A phenylalanine sits among small alanine and valine side chains on a helical surface of dihydroneopterin aldolase, a folate-pathway enzyme, here from Pseudomonadota. Charged and polar residues border this nonpolar patch, and an 87-residue minibinder lays its β-strands across it. All structures here are computed, and every effect on binding comes from calculation rather than experiment.

Target sequence: MNDTLLLKCRRLFLRGLTVQAYIGIHDFELHAAQRIVIDVDLYVSFAGTSPKDDRIDEVVDYDFVRAVVHARIAQGHVNLQETLCDDILTHLLEHTGVMAARVSTRKPDVYPDCEAVGVEVFRAKPGVL

Starting binder: SLSKEEKIELFFEVGVKLLEKAYEEGFKGVKRIEIPLKEDEKITALLLFAGDTIYASMKYLKNNRLVQEVLVFKDEDGNWRYVIINN

This is the structural model for those sequences.
Amino acid sequence: MNDTLLLKCRRLFLRGLTVQAYIGIHDFELHAAQRIVIDVDLYVSFAGTSPKDDRIDEVVDYDFVRAVVHARIAQGHVNLQETLCDDILTHLLEHTGVMAARVSTRKPDVYPDCEAVGVEVFRAKPGVL
Amino acid sequence: SLSKEEKIELFFEVGVKLLEKAYEEGFKGVKRIEIPLKEDEKITALLLFAGDTIYASMKYLKNNRLVQEVLVFKDEDGNWRYVIINN
Repeated sequence: MNDTLLLKCRRLFLRGLTVQAYIGIHDFELHAAQRIVIDVDLYVSFAGTSPKDDRIDEVVDYDFVRAVVHARIAQGHVNLQETLCDDILTHLLEHTGVMAARVSTRKPDVYPDCEAVGVEVFRAKPGVL
Repeated sequence: SLSKEEKIELFFEVGVKLLEKAYEEGFKGVKRIEIPLKEDEKITALLLFAGDTIYASMKYLKNNRLVQEVLVFKDEDGNWRYVIINN
């Protein structure tokens, strides 16, 4: 973990955000939605998102993360988990209060001999690290 | 009384109107709106305008419990869409 992020940012997180998504290139994936589990970490700067008056509009709202995820999935079929993960990250980083983000997605229902198969990406805005 | 489907369409219409009004006013960033309906019922809307991302999270609450959540957004083709966020 980059020490600059730890010293200058608050970490907001969602764990286990579960959605139904059309994702993948196999026949069974092309014709049915499947369960996808998503974890998100946002690194939001103390300088821009530290509340002074205990008001929700002073901080980054967890509903922002949920909205980005659901909006991306609703746009239609995605071939690759890499694409889904990257696109979610890109939209999360559009929030001016977000300095960096980590997104993981996983398919828990693909292989009988593993708990899930997934992708994880971390990205920071230019100059943040 | 309105069916579940009719309520969802109403939330969609309200969400679109809120987003269009905020867009016309040049709003950027995040805005939270609360619309009281009755003593124990309200709608909350979280509007977001960040880059190309435009959406509203519409929540209907009764007795401070979330009853229905709908996400209203503009798709890549510029059409308003919604997703039901129920559990």

The phenylalanine is the target's F64, and its nonpolar neighbors are A67, V68 and A71. Each step mutates the baseline, meaning the best binder so far, and is compared with it.

## Step 1: S57L

S57L, on strand 3, is predicted to be beneficial. The serine only grazes the target's D63, whereas leucine rests against it. The larger side chain probably fills space that serine leaves empty. S57L joins the baseline.

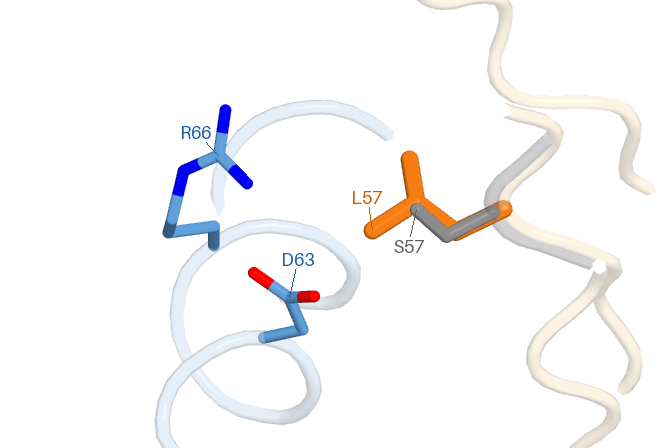
S57L near the target's D63 and R66, with the old side chain gray, the new one orange and target residues blue. Only one of the repeated predictions is pictured each time, with dashes for its possible hydrogen bonds; the text counts only contacts that most of the models share.

## Step 2: I85T

I85T, on strand 5, is predicted to be neutral. Both side chains lie against the target's H70, although the binder's T53 loses its hydrogen bond to the target's H91. Threonine's similar branched shape may be enough for this contact. The baseline is unchanged.

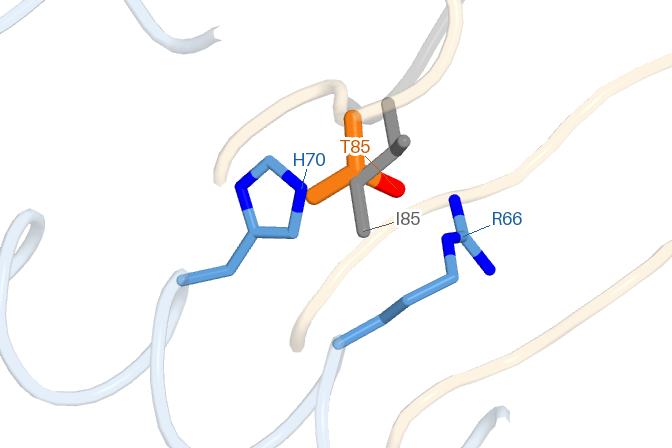
I85T with the target's R66 and H70.

## Step 3: R81E

The modelled interface holds level with R81E, also on strand 5. Neither the baseline's arginine nor the glutamate keeps a steady hold on the target, which may explain why reversing the charge matters so little. The binder's Y55 loses contact with the target's A67, and the mutation is not kept.

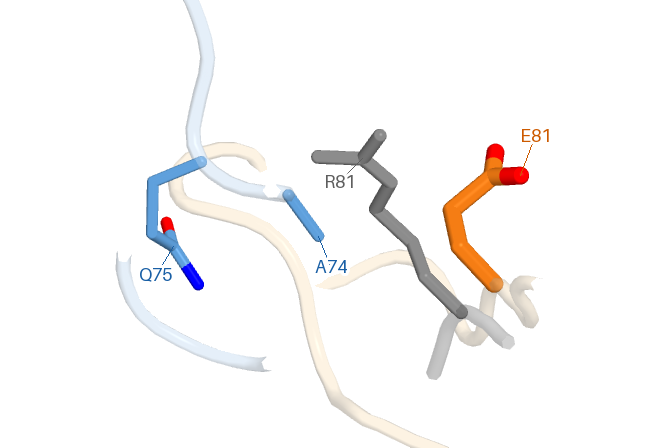
R81E with the target's A74 and Q75.

## Step 4: E69K/F73Y

E69K/F73Y, on strand 4, is predicted to be severely damaging. In the baseline, E69 forms a salt bridge with the target's R66 while lying near the like-charged D63, and F73 touches the target's A74. The variant cannot be placed reliably on the target. Lysine may be repelled by R66, but the tyrosine could also contribute. Both are discarded.

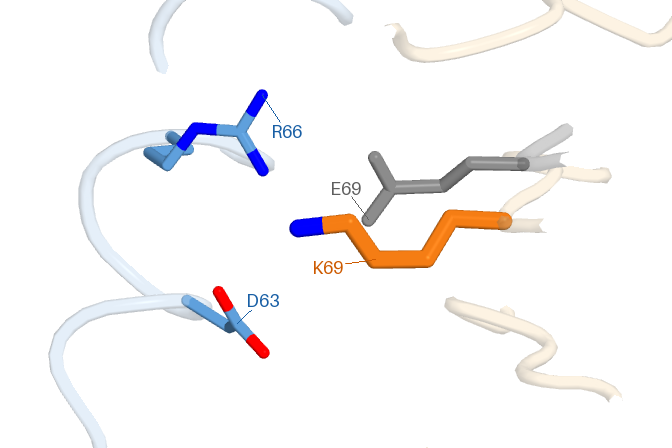
E69K with the target's D63 and R66.

## Step 5: E69R/I85V

With E69R/I85V, the modelled interface deteriorates sharply. No dependable binding arrangement emerges, so the fate of the contact between binder position 85 and the target's H70 is unknown. Since threonine is tolerated at 85, suspicion falls on placing another positive charge opposite the target's R66, though neither charge reversal at 69 is tested alone. The baseline stands.

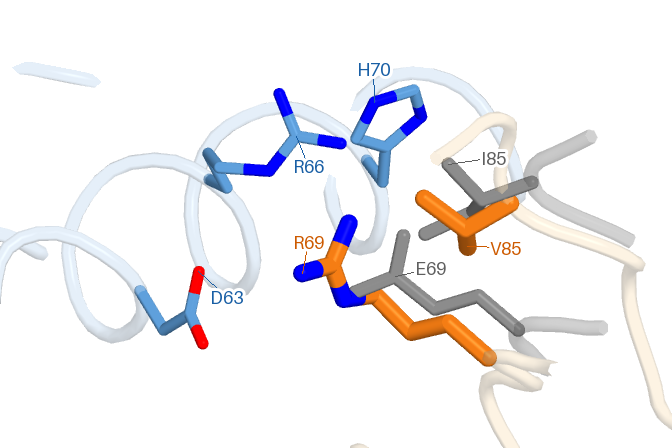
E69R/I85V with the target's D63, R66 and H70.

## Step 6: A50L

A50L, on strand 2, is predicted to be strongly deleterious. Alanine sits against the target's E94, while the leucine variant yields no trustworthy complex. The extra bulk may not fit with this baseline's surrounding side chains, but there are no new contacts to check. Alanine stays.

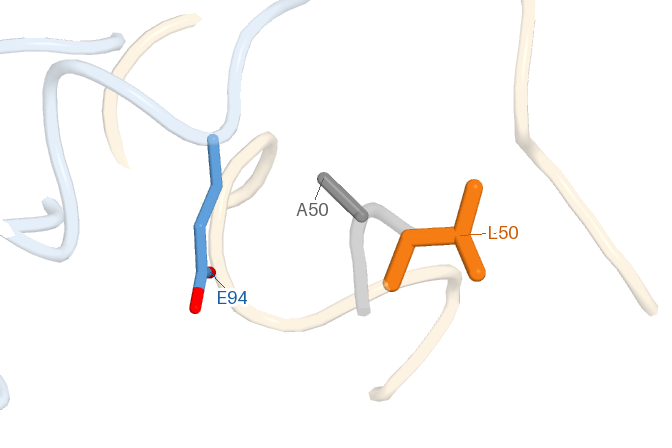
A50L near the target's E94, with the variant laid onto the earlier design's pose.

## Step 7: L57R

The modelled interface deteriorates greatly with L57R. Leucine packs against the target's D63, but with arginine the binder's placement becomes uncertain. Although D63 offers an opposite charge, the target's R66 is also close, and a long cationic side chain may fit poorly between them. Leucine is retained.

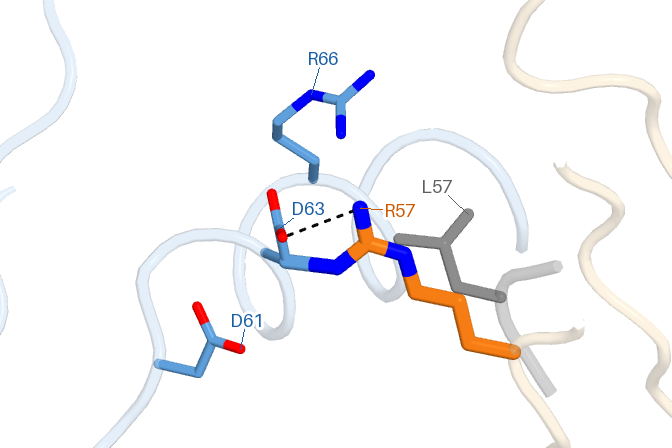
L57R with the target's D61, D63 and R66.

## Step 8: L48I

L48I, on strand 2, is predicted to be advantageous. Both isomers touch the target's F64, and the binder's T53 loses its hydrogen bond to the target's H91, so the contacts do not explain the gain. Isoleucine's β-branching generally suits strands and may help here. L48I is carried forward.

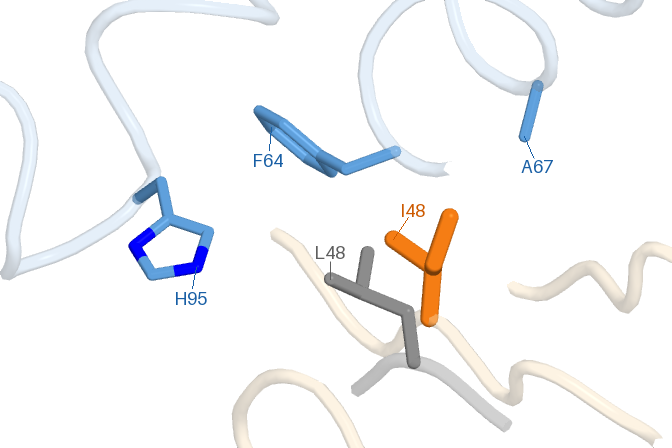
L48I with the target's F64, A67 and H95.

## Step 9: L71H

L71H, on strand 4, is predicted to be damaging. Leucine spans the target's A67, H70 and A71, whereas histidine reaches only H70. Nearby contacts rearrange, with the binder's I85 leaving H70 and its T53 gaining a hydrogen bond to the target's Q75. A polar ring is probably a poor cover for the alanines' methyl groups. The baseline keeps leucine.

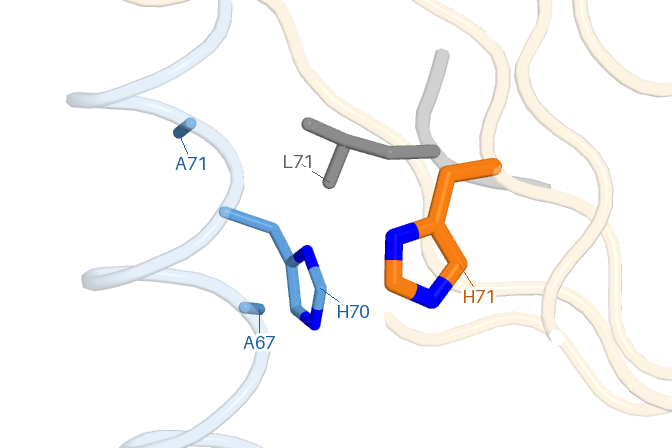
L71H with the target's A67, H70 and A71.

## Step 10: V30S/T44I

The pair V30S/T44I is predicted to be deleterious. On strand 1, V30 leans on the target's F64, a contact that serine does not maintain. Position 44, on strand 2, has no stable target contact with either side chain. Lost nonpolar cover on F64 is the likelier cause, although the mutations are not separated. Neither is adopted.

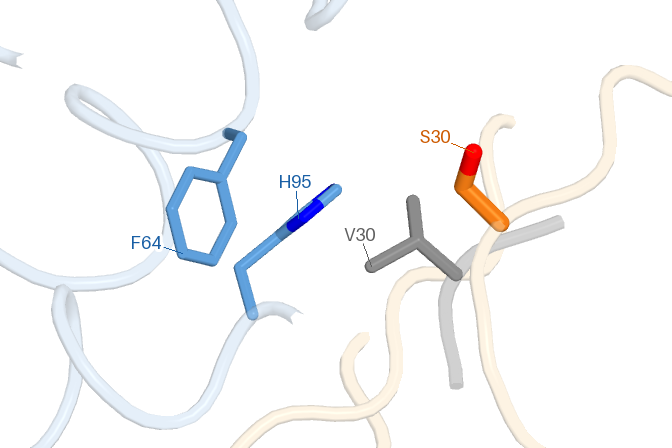
V30S with the target's F64 and H95.

## Step 11: A50L

A50L, now made in the baseline containing I48, is predicted to be beneficial. Where alanine touches the target's E94, leucine reaches V68 and H91. The binder's I48 also gains the target's A67 and V68, while its Y55 trades contact with A67 for a hydrogen bond to Q75.

Only L48I distinguishes this variant from that of step 6. Positions 48 and 50 point from the same face of a strand, so the shape of one plausibly determines whether bulk fits at the other. A50L enters the baseline.

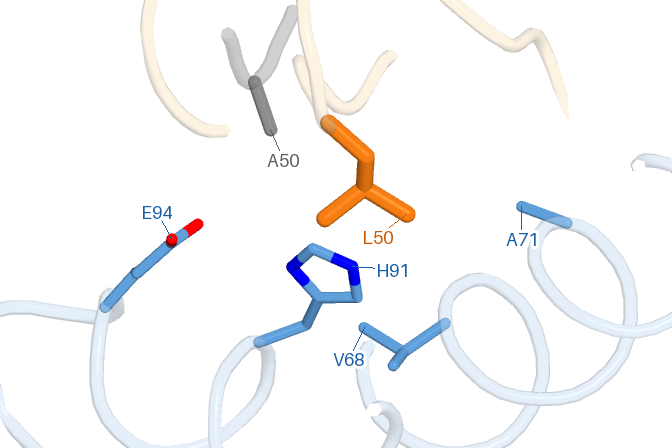
A50L with the target's V68, A71, H91 and E94, with the old binder laid onto the new pose.

## Step 12: K59R

The modelled interface deteriorates with K59R, on strand 3. Both side chains form a salt bridge with the target's D63 and lie near its positive R66. However, the binder's L57 loses its packing against D63, and its E69 is no longer close to that residue. The broader guanidinium group may disturb its neighbors despite preserving the charge. Lysine remains.

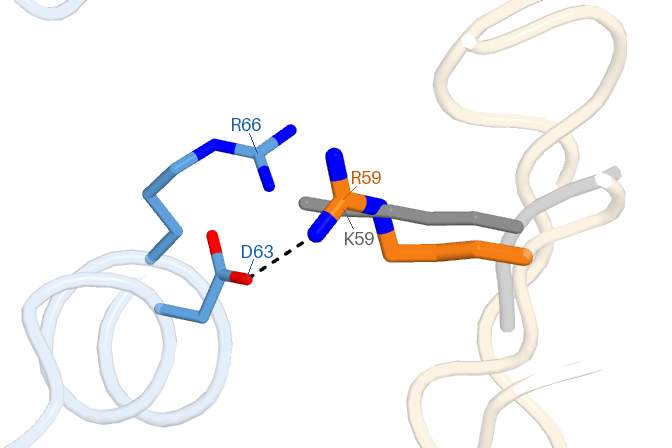
K59R with the target's D63 and R66.

## Step 13: F49K/L50M

With F49K/L50M, the modelled interface improves. Position 49 only brushes the target's E94, before and after. Methionine at 50 keeps leucine's contacts with the target's V68 and H91 and extends to A71 and R72. Its long, flexible chain may follow this surface more closely, but neither mutation is tested alone. Both are carried forward.

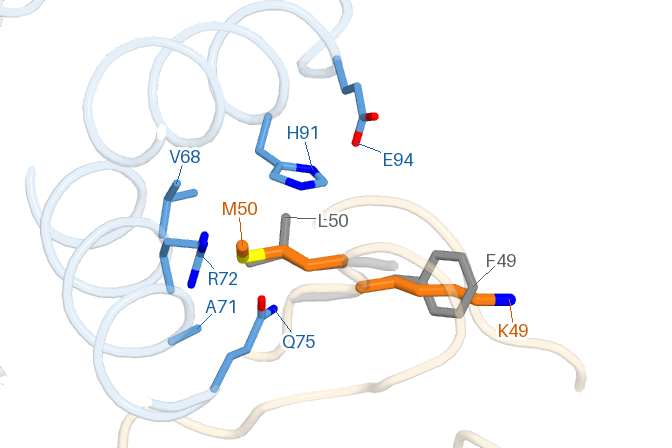
F49K/L50M with the target's V68, A71, R72, Q75, H91 and E94.

## Step 14: Y55R

Y55R, on strand 3, is predicted to be highly damaging. Tyrosine rests on the target's A71 and hydrogen bonds to Q75, while arginine keeps only the A71 contact. The binder's I48 also loses the target's F64, and its M50 loses R72. A new hydrogen bond from the binder's G51 backbone to the target's E94 apparently cannot compensate. The rigid ring may help organize the surrounding packing, and tyrosine stays.

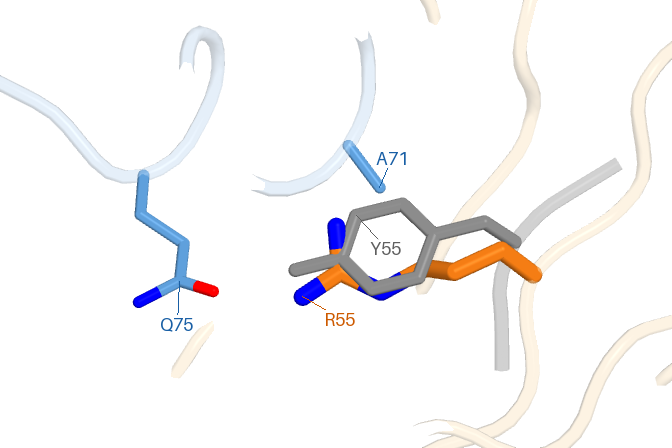
Y55R with the target's A71 and Q75.

## Step 15: R32T/L57R

A large deterioration of the modelled interface follows R32T/L57R. On strand 1, R32 only skims the target's I56 and D61, and threonine has no lasting contact. L57, which now packs on the target's R66 and A67, gives way to an arginine that forms a salt bridge with D63 but lies near R66. The binder's L46 loses the target's F64, and its I48 loses A67 and V68.

R32T may contribute, but together with step 7 this suggests that nonpolar packing at 57 is worth more than a salt bridge. The pair is dropped.

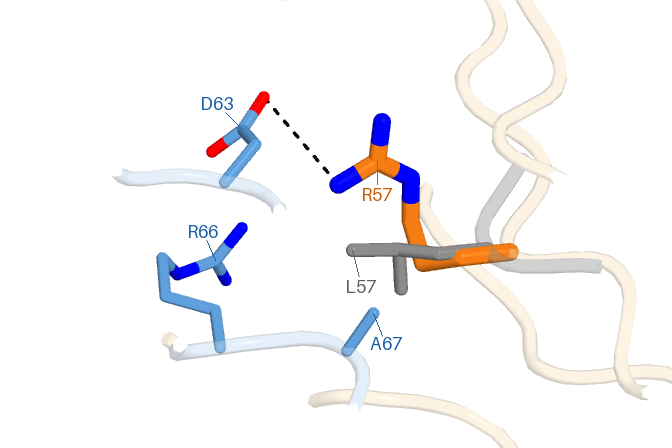
L57R with the target's D63, R66 and A67.

## Step 16: F73M

F73M, on strand 4, is predicted to be tolerated, with no clear gain or loss. Methionine touches the target's A74 as phenylalanine does, and the binder's R81 gains a hydrogen bond to the A74 backbone. This contact seems not to require an aromatic ring. The baseline keeps phenylalanine.

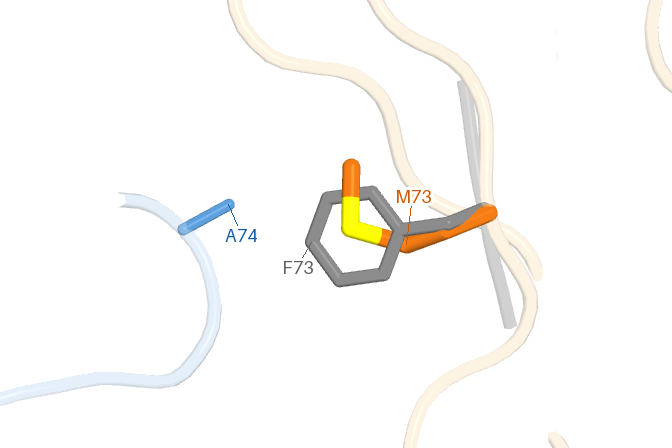
F73M with the target's A74.

## The final design

The best design is that of step 13, carrying L48I/F49K/A50M/S57L relative to the start. Its interface is modelled with confidence and is predicted to be far better than the starting one.

Final binder: SLSKEEKIELFFEVGVKLLEKAYEEGFKGVKRIEIPLKEDEKITALLIKMGDTIYALMKYLKNNRLVQEVLVFKDEDGNWRYVIINN

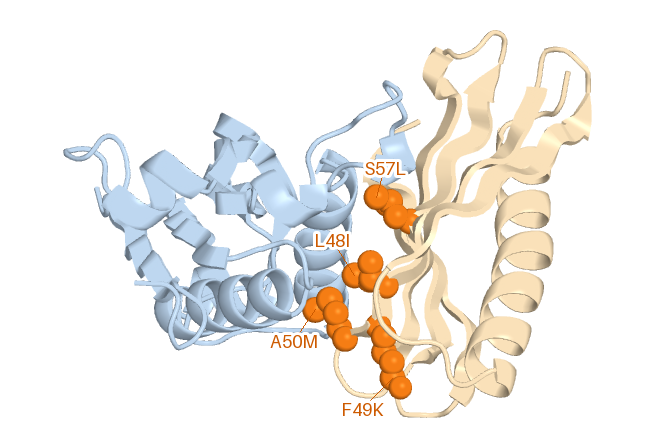
The final complex, with the target pale blue, the binder pale orange and side chains that differ from the start as orange spheres.

## What the target wants

The predictions favor continuous nonpolar cover over the target's F64, A67, V68 and A71. The binder's V30, L46 and I48 gather around F64, M50 extends toward the target's R72 and H91, and leucines at 57 and 71 complete the patch. A long hydrophobic side chain at 50 is favored only with isoleucine at 48. Tyrosine at 55 combines packing with a hydrogen bond to the target's Q75.

At the charged border, the predictions favor the binder's K59 opposite the target's D63 and its E69 opposite R66. Binder positions 73, 81 and 85 appear more permissive. They disfavor arginine at 55, 57 or 59, histidine at 71, and leucine at both 48 and 50. On the weaker evidence of paired mutations, a positive charge at 69 and serine at 30 are also best avoided.